Designing a nanobody against a tick microplusin

The target is a putative microplusin from Ixodes ticks, and the sequence used here may be just one domain of the protein.

Target sequence: MKALLFTMTALLLCYSSVSLDYCELEYPDLHKWAVCVGLHSSVNLRTRILEVGKTLSCRNFLCTFGKFCLEGSPDMVLPVHFTAERIAELVTLWKECNLGN

Starting nanobody: QVQLQESGGGLVQAGGSLRLSCAASGRTSSIRSTGWFRKAPGKEREFVAAIRLSSGTIYYADSVKGRFAFSRDNAKNTVYLQMNSLKPEDTAVYYCVAVVPRSGGTTSRASEDYWGQGTQVTVSS

The predicted pose of the binder on its target:
């Protein structure tokens, strides 16, 4: 019961209150996050990130996420490029790739 | 530094049309992208349409493709959202947003978002 409540509520609250704001990372930590996303993302998500990166003339995920920070805040930019399912996976990866925990 | 004023909202019957406007003032030459988001009661803010000025590429949410058309008038610093074939589920407050470069700091953040006050669109069944 408590796990089900946390997963549904936490997804909405984490996005709004514990934001997936990789732009607040210093550049070395953005690199670590981009590498972790590359290693652990599903094929569906990874393929979409690569597709978006090509439109930005990026050869890697660090370039892609860096250019997202030029386009706007993550809560504005991510819905432009990704479905809600893909954003939910990015939120999951944000928690898993928070590398000091 | 950038102010945004939305207009053109109102009440319309399903199947009808509205045209929203967003006029930008202030440091408008700094704007890198503009777009529209919407918020319905009890829902998260939802992307509607945007343009990336570097490429001129226009993006639409799947829920509005083929019904809504984004356009701009650079001489007037104004963007538009033509909304056709409106449905009750399009009922929301519509917000214009502009993205401006940000310099300085130690983080990876390179932009700031500026938002208008919103304009109400209500689609009756």

The site is a mostly helical surface. It includes an acidic stretch from target D21 to E26 and a segment from C69 to H81, where the charged E71 and D75 lie among the nonpolar L70, M76, P79 and V80. Numbering runs sequentially along each chain and follows no antibody scheme.

Every structure and outcome below comes from a prediction model, and no binding was measured. Each step makes one or two replacements in the current lead, the best nanobody so far, and is judged against it.

Step 1. Problem: What does R52V do in CDR2? Solution: The variant comes out behind in the prediction and is not carried forward. Binder R52 lies against target L56 and forms a salt bridge with E71, whereas the valine variant cannot be placed reliably. Valine is short and uncharged, so the starting design may depend on the arginine's reach or charge.

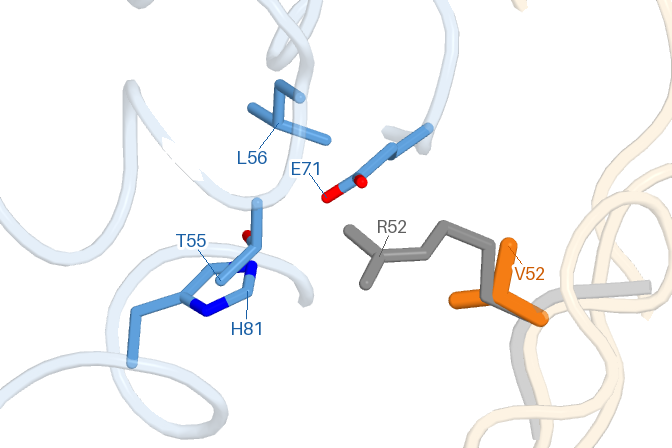
R52V laid onto the earlier pose near target T55, L56, E71 and H81, with the old side chain gray, the new one orange and target residues blue. Each close-up shows one of several predicted models, with close polar atoms joined by dashes; the text follows the consensus of the predictions, so the two can differ.

Step 2. Problem: How do R102K and T106I fare together in CDR3? Solution: Predicted affinity decreases sharply, and the lead stays. Binder R102 only grazes target E24, and T106 only grazes E26, yet the variant has no dependable pose. Lysine keeps the charge while isoleucine removes a hydroxyl beside an acidic patch, but the pair does not reveal which matters.

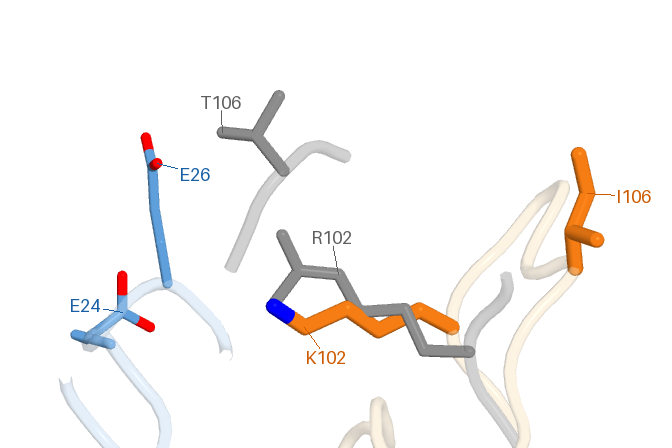
R102K and T106I laid onto the earlier pose, with target E24 and E26.

Step 3. Problem: What follows from S33N in CDR1 with Y59E in CDR2? Solution: The pair is less likely to bind, by the model, and is dropped. Binder S33 brushes target E71 and M76, and the Y59 ring rests on V80 and H81. The variant's position is uncertain. A charged glutamate may suit the nonpolar V80 poorly, though the larger asparagine could also be responsible.

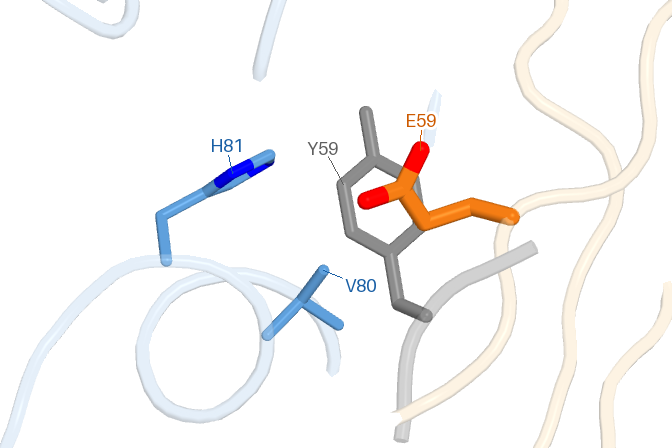
Y59E with target V80 and H81.

Step 4. Problem: And Y59S combined with R109K in CDR3? Solution: This variant falls far behind in the prediction, leaving the lead unchanged. Binder R109 forms salt bridges with target D21 and E24 and a backbone hydrogen bond with C23. Lysine offers fewer hydrogen-bonding options than arginine, and serine covers much less surface than Y59 presents to target V80 and H81. Either could explain why no convincing pose emerges.

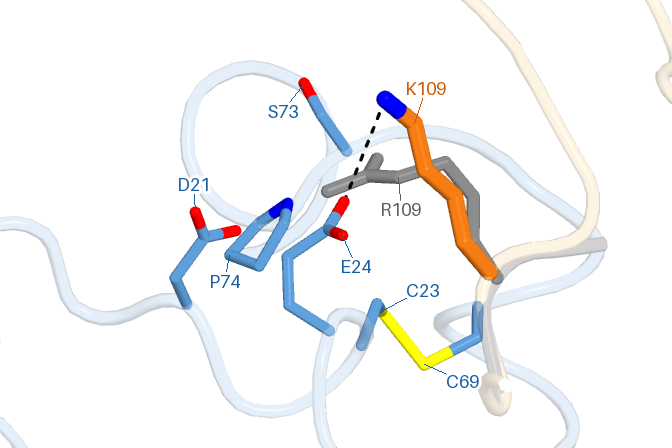
R109K with target D21, C23, E24, C69, S73 and P74.

Step 5. Problem: What happens with R52G in CDR2 and D113V in CDR3? Solution: The model finds binding much less likely, so both are discarded. Glycine cannot make binder R52's salt bridge to target E71. Valine removes binder D113's negative charge from beside target D75, but also the group that hydrogen bonds to S73. The complex is poorly defined, and the two effects cannot be separated.

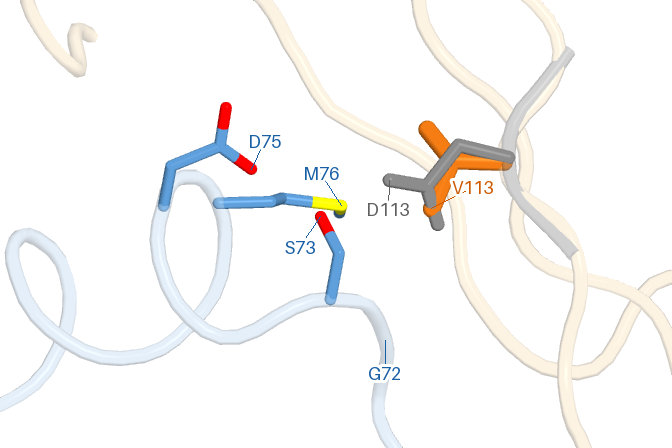
D113V laid onto the earlier pose, with target G72, S73, D75 and M76.

Step 6. Problem: What does T106L do on its own? Solution: It causes a large decrease in predicted affinity and is set aside. Binder T106 has only a glancing contact with target E26, which hardly accounts for the loss of a reliable pose. Together with step 2, this suggests that a larger, nonpolar side chain disturbs the loop or sits badly by the acidic patch.

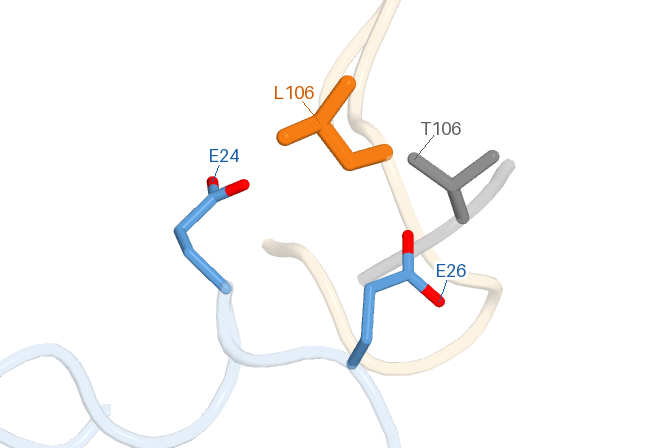
T106L with target E24 and E26.

Step 7. Problem: How does S111Y in CDR3 compare? Solution: It comes out ahead in the prediction and becomes the current lead. Binder S111 hydrogen bonds to the backbone of target C69 and G72 and touches L70. The tyrosine instead lies against target C23, G72 and S73, and binder F37 gains contact with target D75. The ring plausibly helps by spanning both segments of the site. That appears to outweigh the loss of binder R109's salt bridge to D21, Y59's contact with H81 and V99's contact with E71.

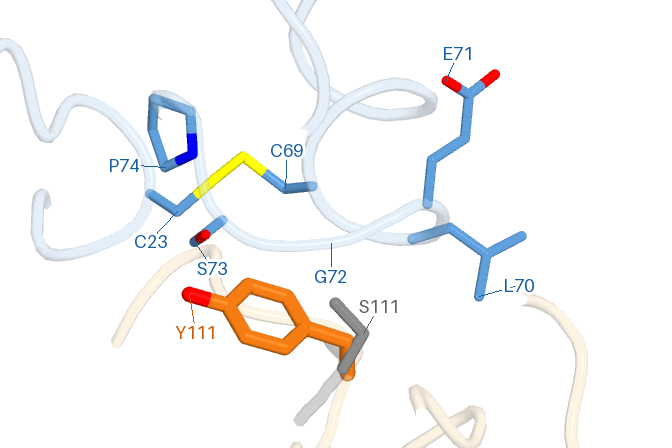
S111Y with target C23, C69, L70, E71, G72, S73 and P74.

Step 8. Problem: What about T57I in CDR2? Solution: Predicted affinity is essentially unchanged, and the lead keeps its threonine. Neither side chain makes a lasting contact with the target, so the added nonpolar surface probably has nothing to work on.

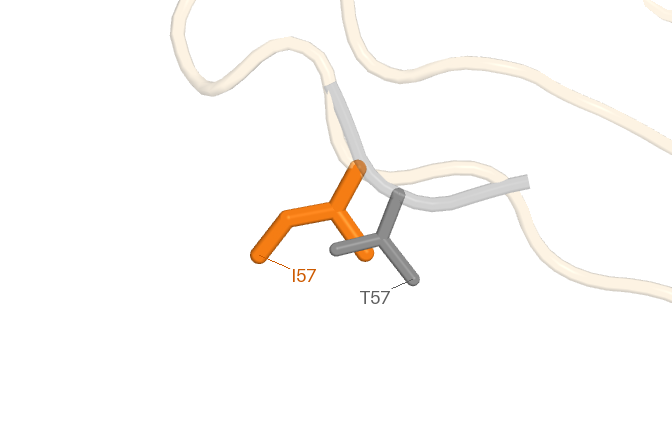
T57I, with no target residue close enough to be drawn.

Step 9. Problem: What does R52V do now that the nanobody carries Y111? Solution: It comes out about level in the prediction and is not adopted. Binder R52 touches target E71 and forms a salt bridge with it, while the valine holds no consistent contact. The same replacement was costly in step 1, which suggests that Y111 makes the design less reliant on that bridge.

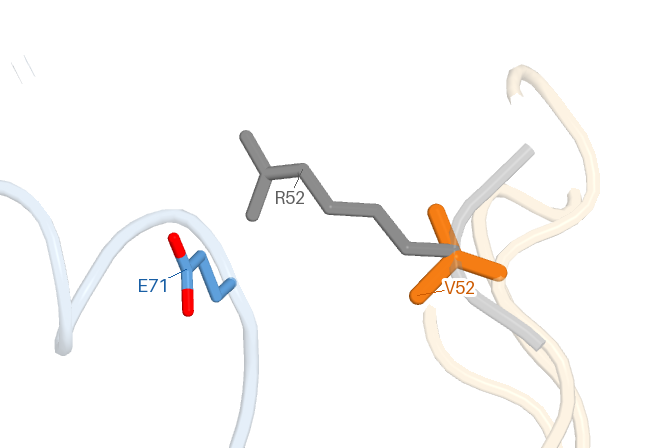
R52V with target E71.

Step 10. Problem: What if R52V is paired with Y59Q? Solution: Predicted affinity increases, and both replacements enter the current lead. Binder V52 gives up the salt bridge but now nestles against target E71 and V80, and Q59 keeps the tyrosine's contact with V80. Binder S33 gains a hydrogen bond to the backbone of target E71, and binder A50 meets target M76. The smaller side chains may let this face settle closer. Since R52V alone was neutral, the gain seems to need the glutamine, either by itself or with the valine.

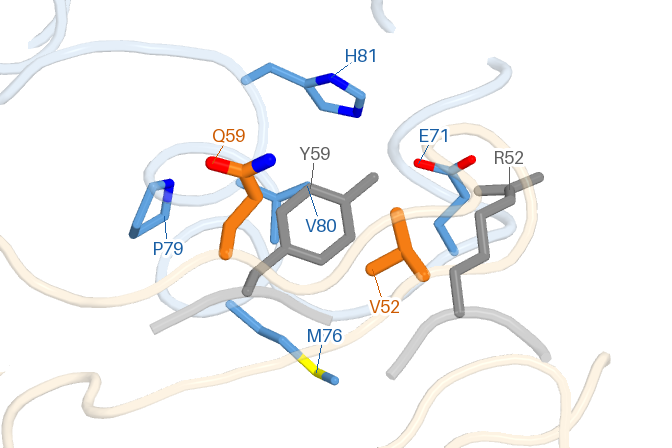
R52V and Y59Q with target E71, M76, P79, V80 and H81.

Step 11. Problem: What is the effect of V99A in CDR3? Solution: The variant is more likely to bind, by the model, and takes over as the current lead. Binder V99 presses against target G72 and M76, whereas alanine only skims these and E71. Elsewhere, binder S33 gains contact with target M76, and binder P101 with target L70. Trimming one side chain apparently makes room for its neighbours to fit better.

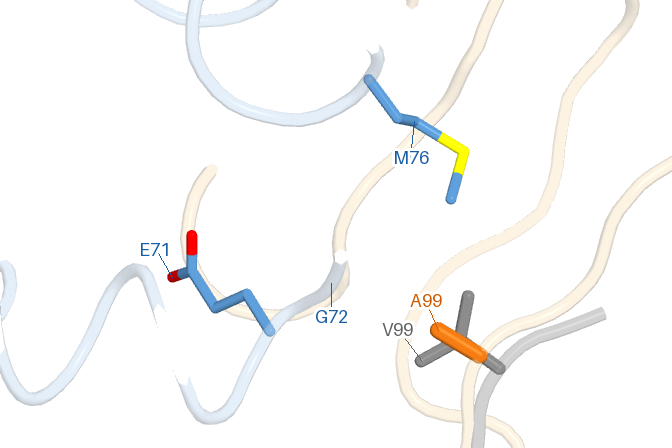
V99A with target E71, G72 and M76.

Step 12. Problem: How do R32H in CDR1 and T107W in CDR3 perform? Solution: They land far behind in the prediction, and neither is kept. Binder R32 lies along target E71, while T107 hydrogen bonds to the backbone of target C23 and touches E24. The model cannot settle on a pose for the variant. Tryptophan may be too bulky here, and histidine lacks arginine's reach and dependable charge, so either could be at fault.

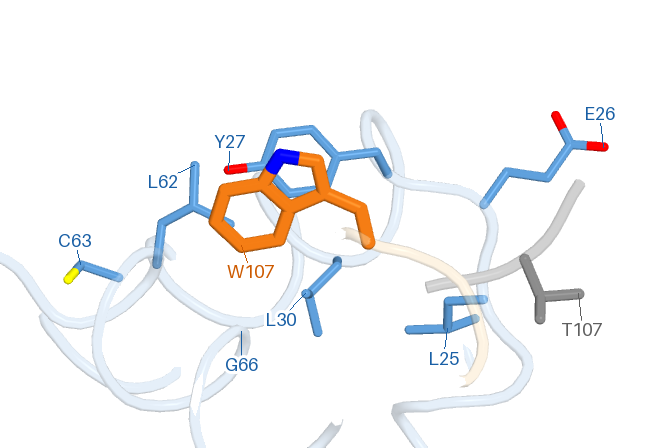
T107W laid onto the earlier pose, with target L25, E26, Y27, L30, L62, C63 and G66.

Step 13. Problem: What comes of S55G with Q59Y, both in CDR2? Solution: Predicted affinity drops steeply, so the lead stands. Glycine loses binder S55's faint contact with target H81. Binder Q59 by now touches target P79 and V80, but the restored tyrosine holds only V80. Binder A50 leaves target M76 and binder S54 loses its hydrogen bond to E71, although S108 gains one to the backbone of target Y27. The ring may no longer fit, but a more flexible loop could also contribute.

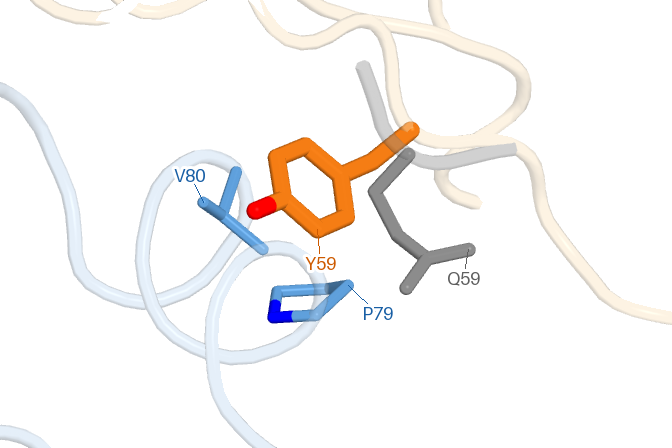
Q59Y with target P79 and V80.

Step 14. Problem: What does D113P do in CDR3? Solution: By the model, it is far less likely to bind, and it is dropped. In the current lead, binder D113 only brushes target S73, so that contact hardly explains why the variant has no trustworthy pose. Proline restricts the backbone and may distort CDR3. Valine in step 5 also appeared in a poor variant, so the aspartate itself may support the loop.

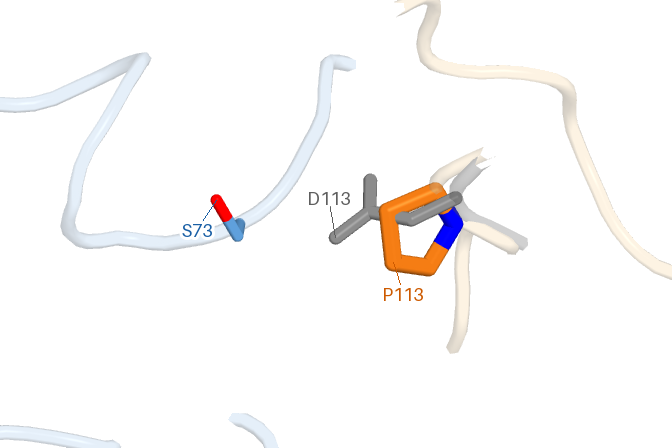
D113P laid onto the earlier pose, with target S73.

Step 15. Problem: How does Q59I compare with the current lead? Solution: It trails by a wide margin in the prediction and is not retained. Isoleucine touches target P79 and V80 just as glutamine does. However, binder S33 loses target M76 and binder P101 loses target L70, while S108 gains a hydrogen bond to the backbone of target Y27. The branched side chain may shift the nanobody's seating, though these contacts only partly explain so large a change.

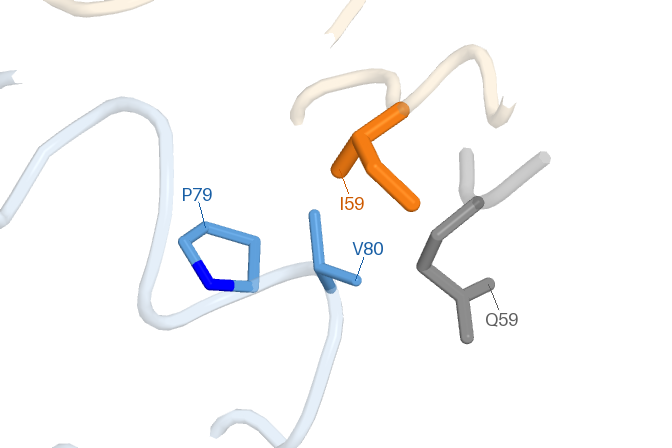
Q59I with target P79 and V80.

Step 16. Problem: What happens with S54A in CDR2? Solution: The prediction is about even, and the serine stays. Alanine loses binder S54's hydrogen bond to target E71. Binder S33 also leaves target M76, while binder T57 gains contact with target V80. Either the hydrogen bond is worth little or the changes offset each other.

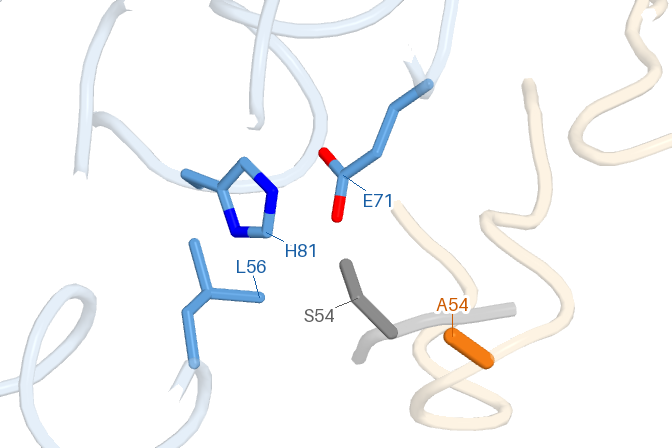
S54A with target L56, E71 and H81.

Step 17. Problem: What does A110L bring to CDR3? Solution: Predicted affinity hardly moves, and the lead is unchanged. Both residues make a backbone hydrogen bond with target C69 and touch L70. Binder R32 gains contact with target L70, while binder T107 loses its hydrogen bond to the C23 backbone. A bond between backbones needs no particular side chain, which may be why leucine is tolerated.

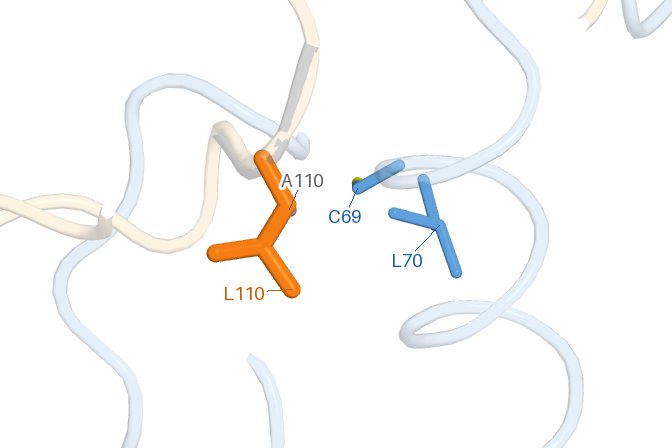
A110L with target C69 and L70.

Step 18. Problem: And A110L together with V97F, also in CDR3? Solution: The pair comes out far behind in the prediction and is discarded. Binder V97 sits against target M76 and A110 against C69 and L70, but the variant cannot be placed with confidence. Because A110L alone was neutral, suspicion falls on V97F or the combination. A phenyl ring probably crowds the space around target M76.

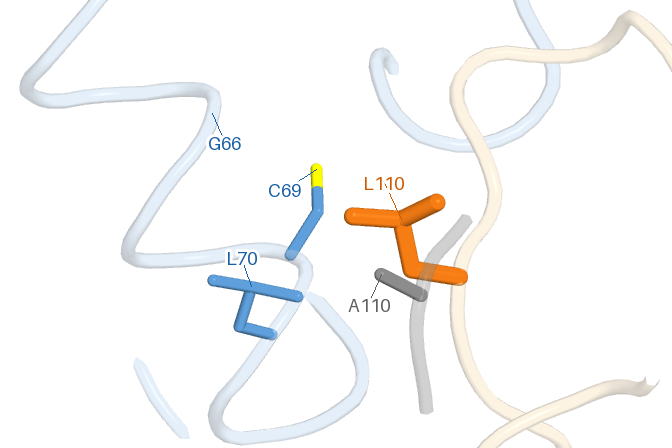
A110L with target G66, C69 and L70.

The best design overall is the lead from step 11, carrying R52V, Y59Q, V99A and S111Y. It comes out far ahead of the starting nanobody in the prediction, and its modelled interface is confident.

Final nanobody: QVQLQESGGGLVQAGGSLRLSCAASGRTSSIRSTGWFRKAPGKEREFVAAIVLSSGTIQYADSVKGRFAFSRDNAKNTVYLQMNSLKPEDTAVYYCVAAVPRSGGTTSRAYEDYWGQGTQVTVSS

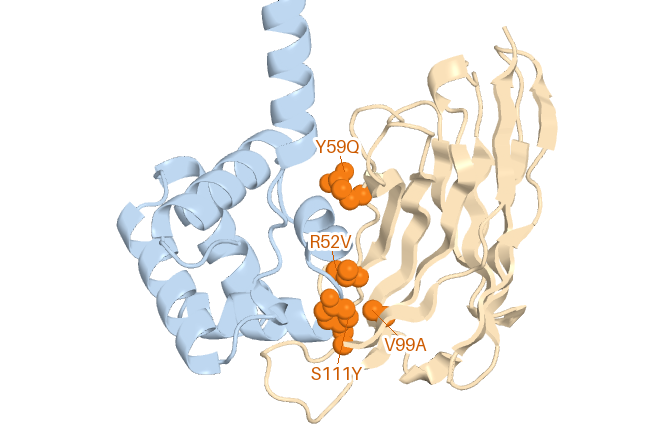
The whole final complex, with the target pale blue, the binder pale orange and the side chains that differ from the start as orange spheres.

So what does this target want? The predictions favor a CDR3 that grips its backbone, with binder residues 107 to 111 hydrogen bonding to target C23, L25 and C69. They favor an aromatic side chain at binder 111, lying across target C23, C69, G72 and S73. Binder arginines supply salt bridges in the final model, R109 to target E24 and the framework's R45 to D75.

Around target M76, P79 and V80, the predictions favor a close fit of modest side chains next to the framework's F37 and F47. That means keeping binder S33, A50 and V97, with alanine at 99 and valine at 52 paired with glutamine at 59. The salt bridge from binder 52 to target E71 appears dispensable once Y111 is present.

The clearest replacements to avoid, each unfavorable alone in the model, are leucine at binder 106, proline at 113 and isoleucine at 59. Large rings at 97 and 107 are also suspect, although each was tried only as part of a pair.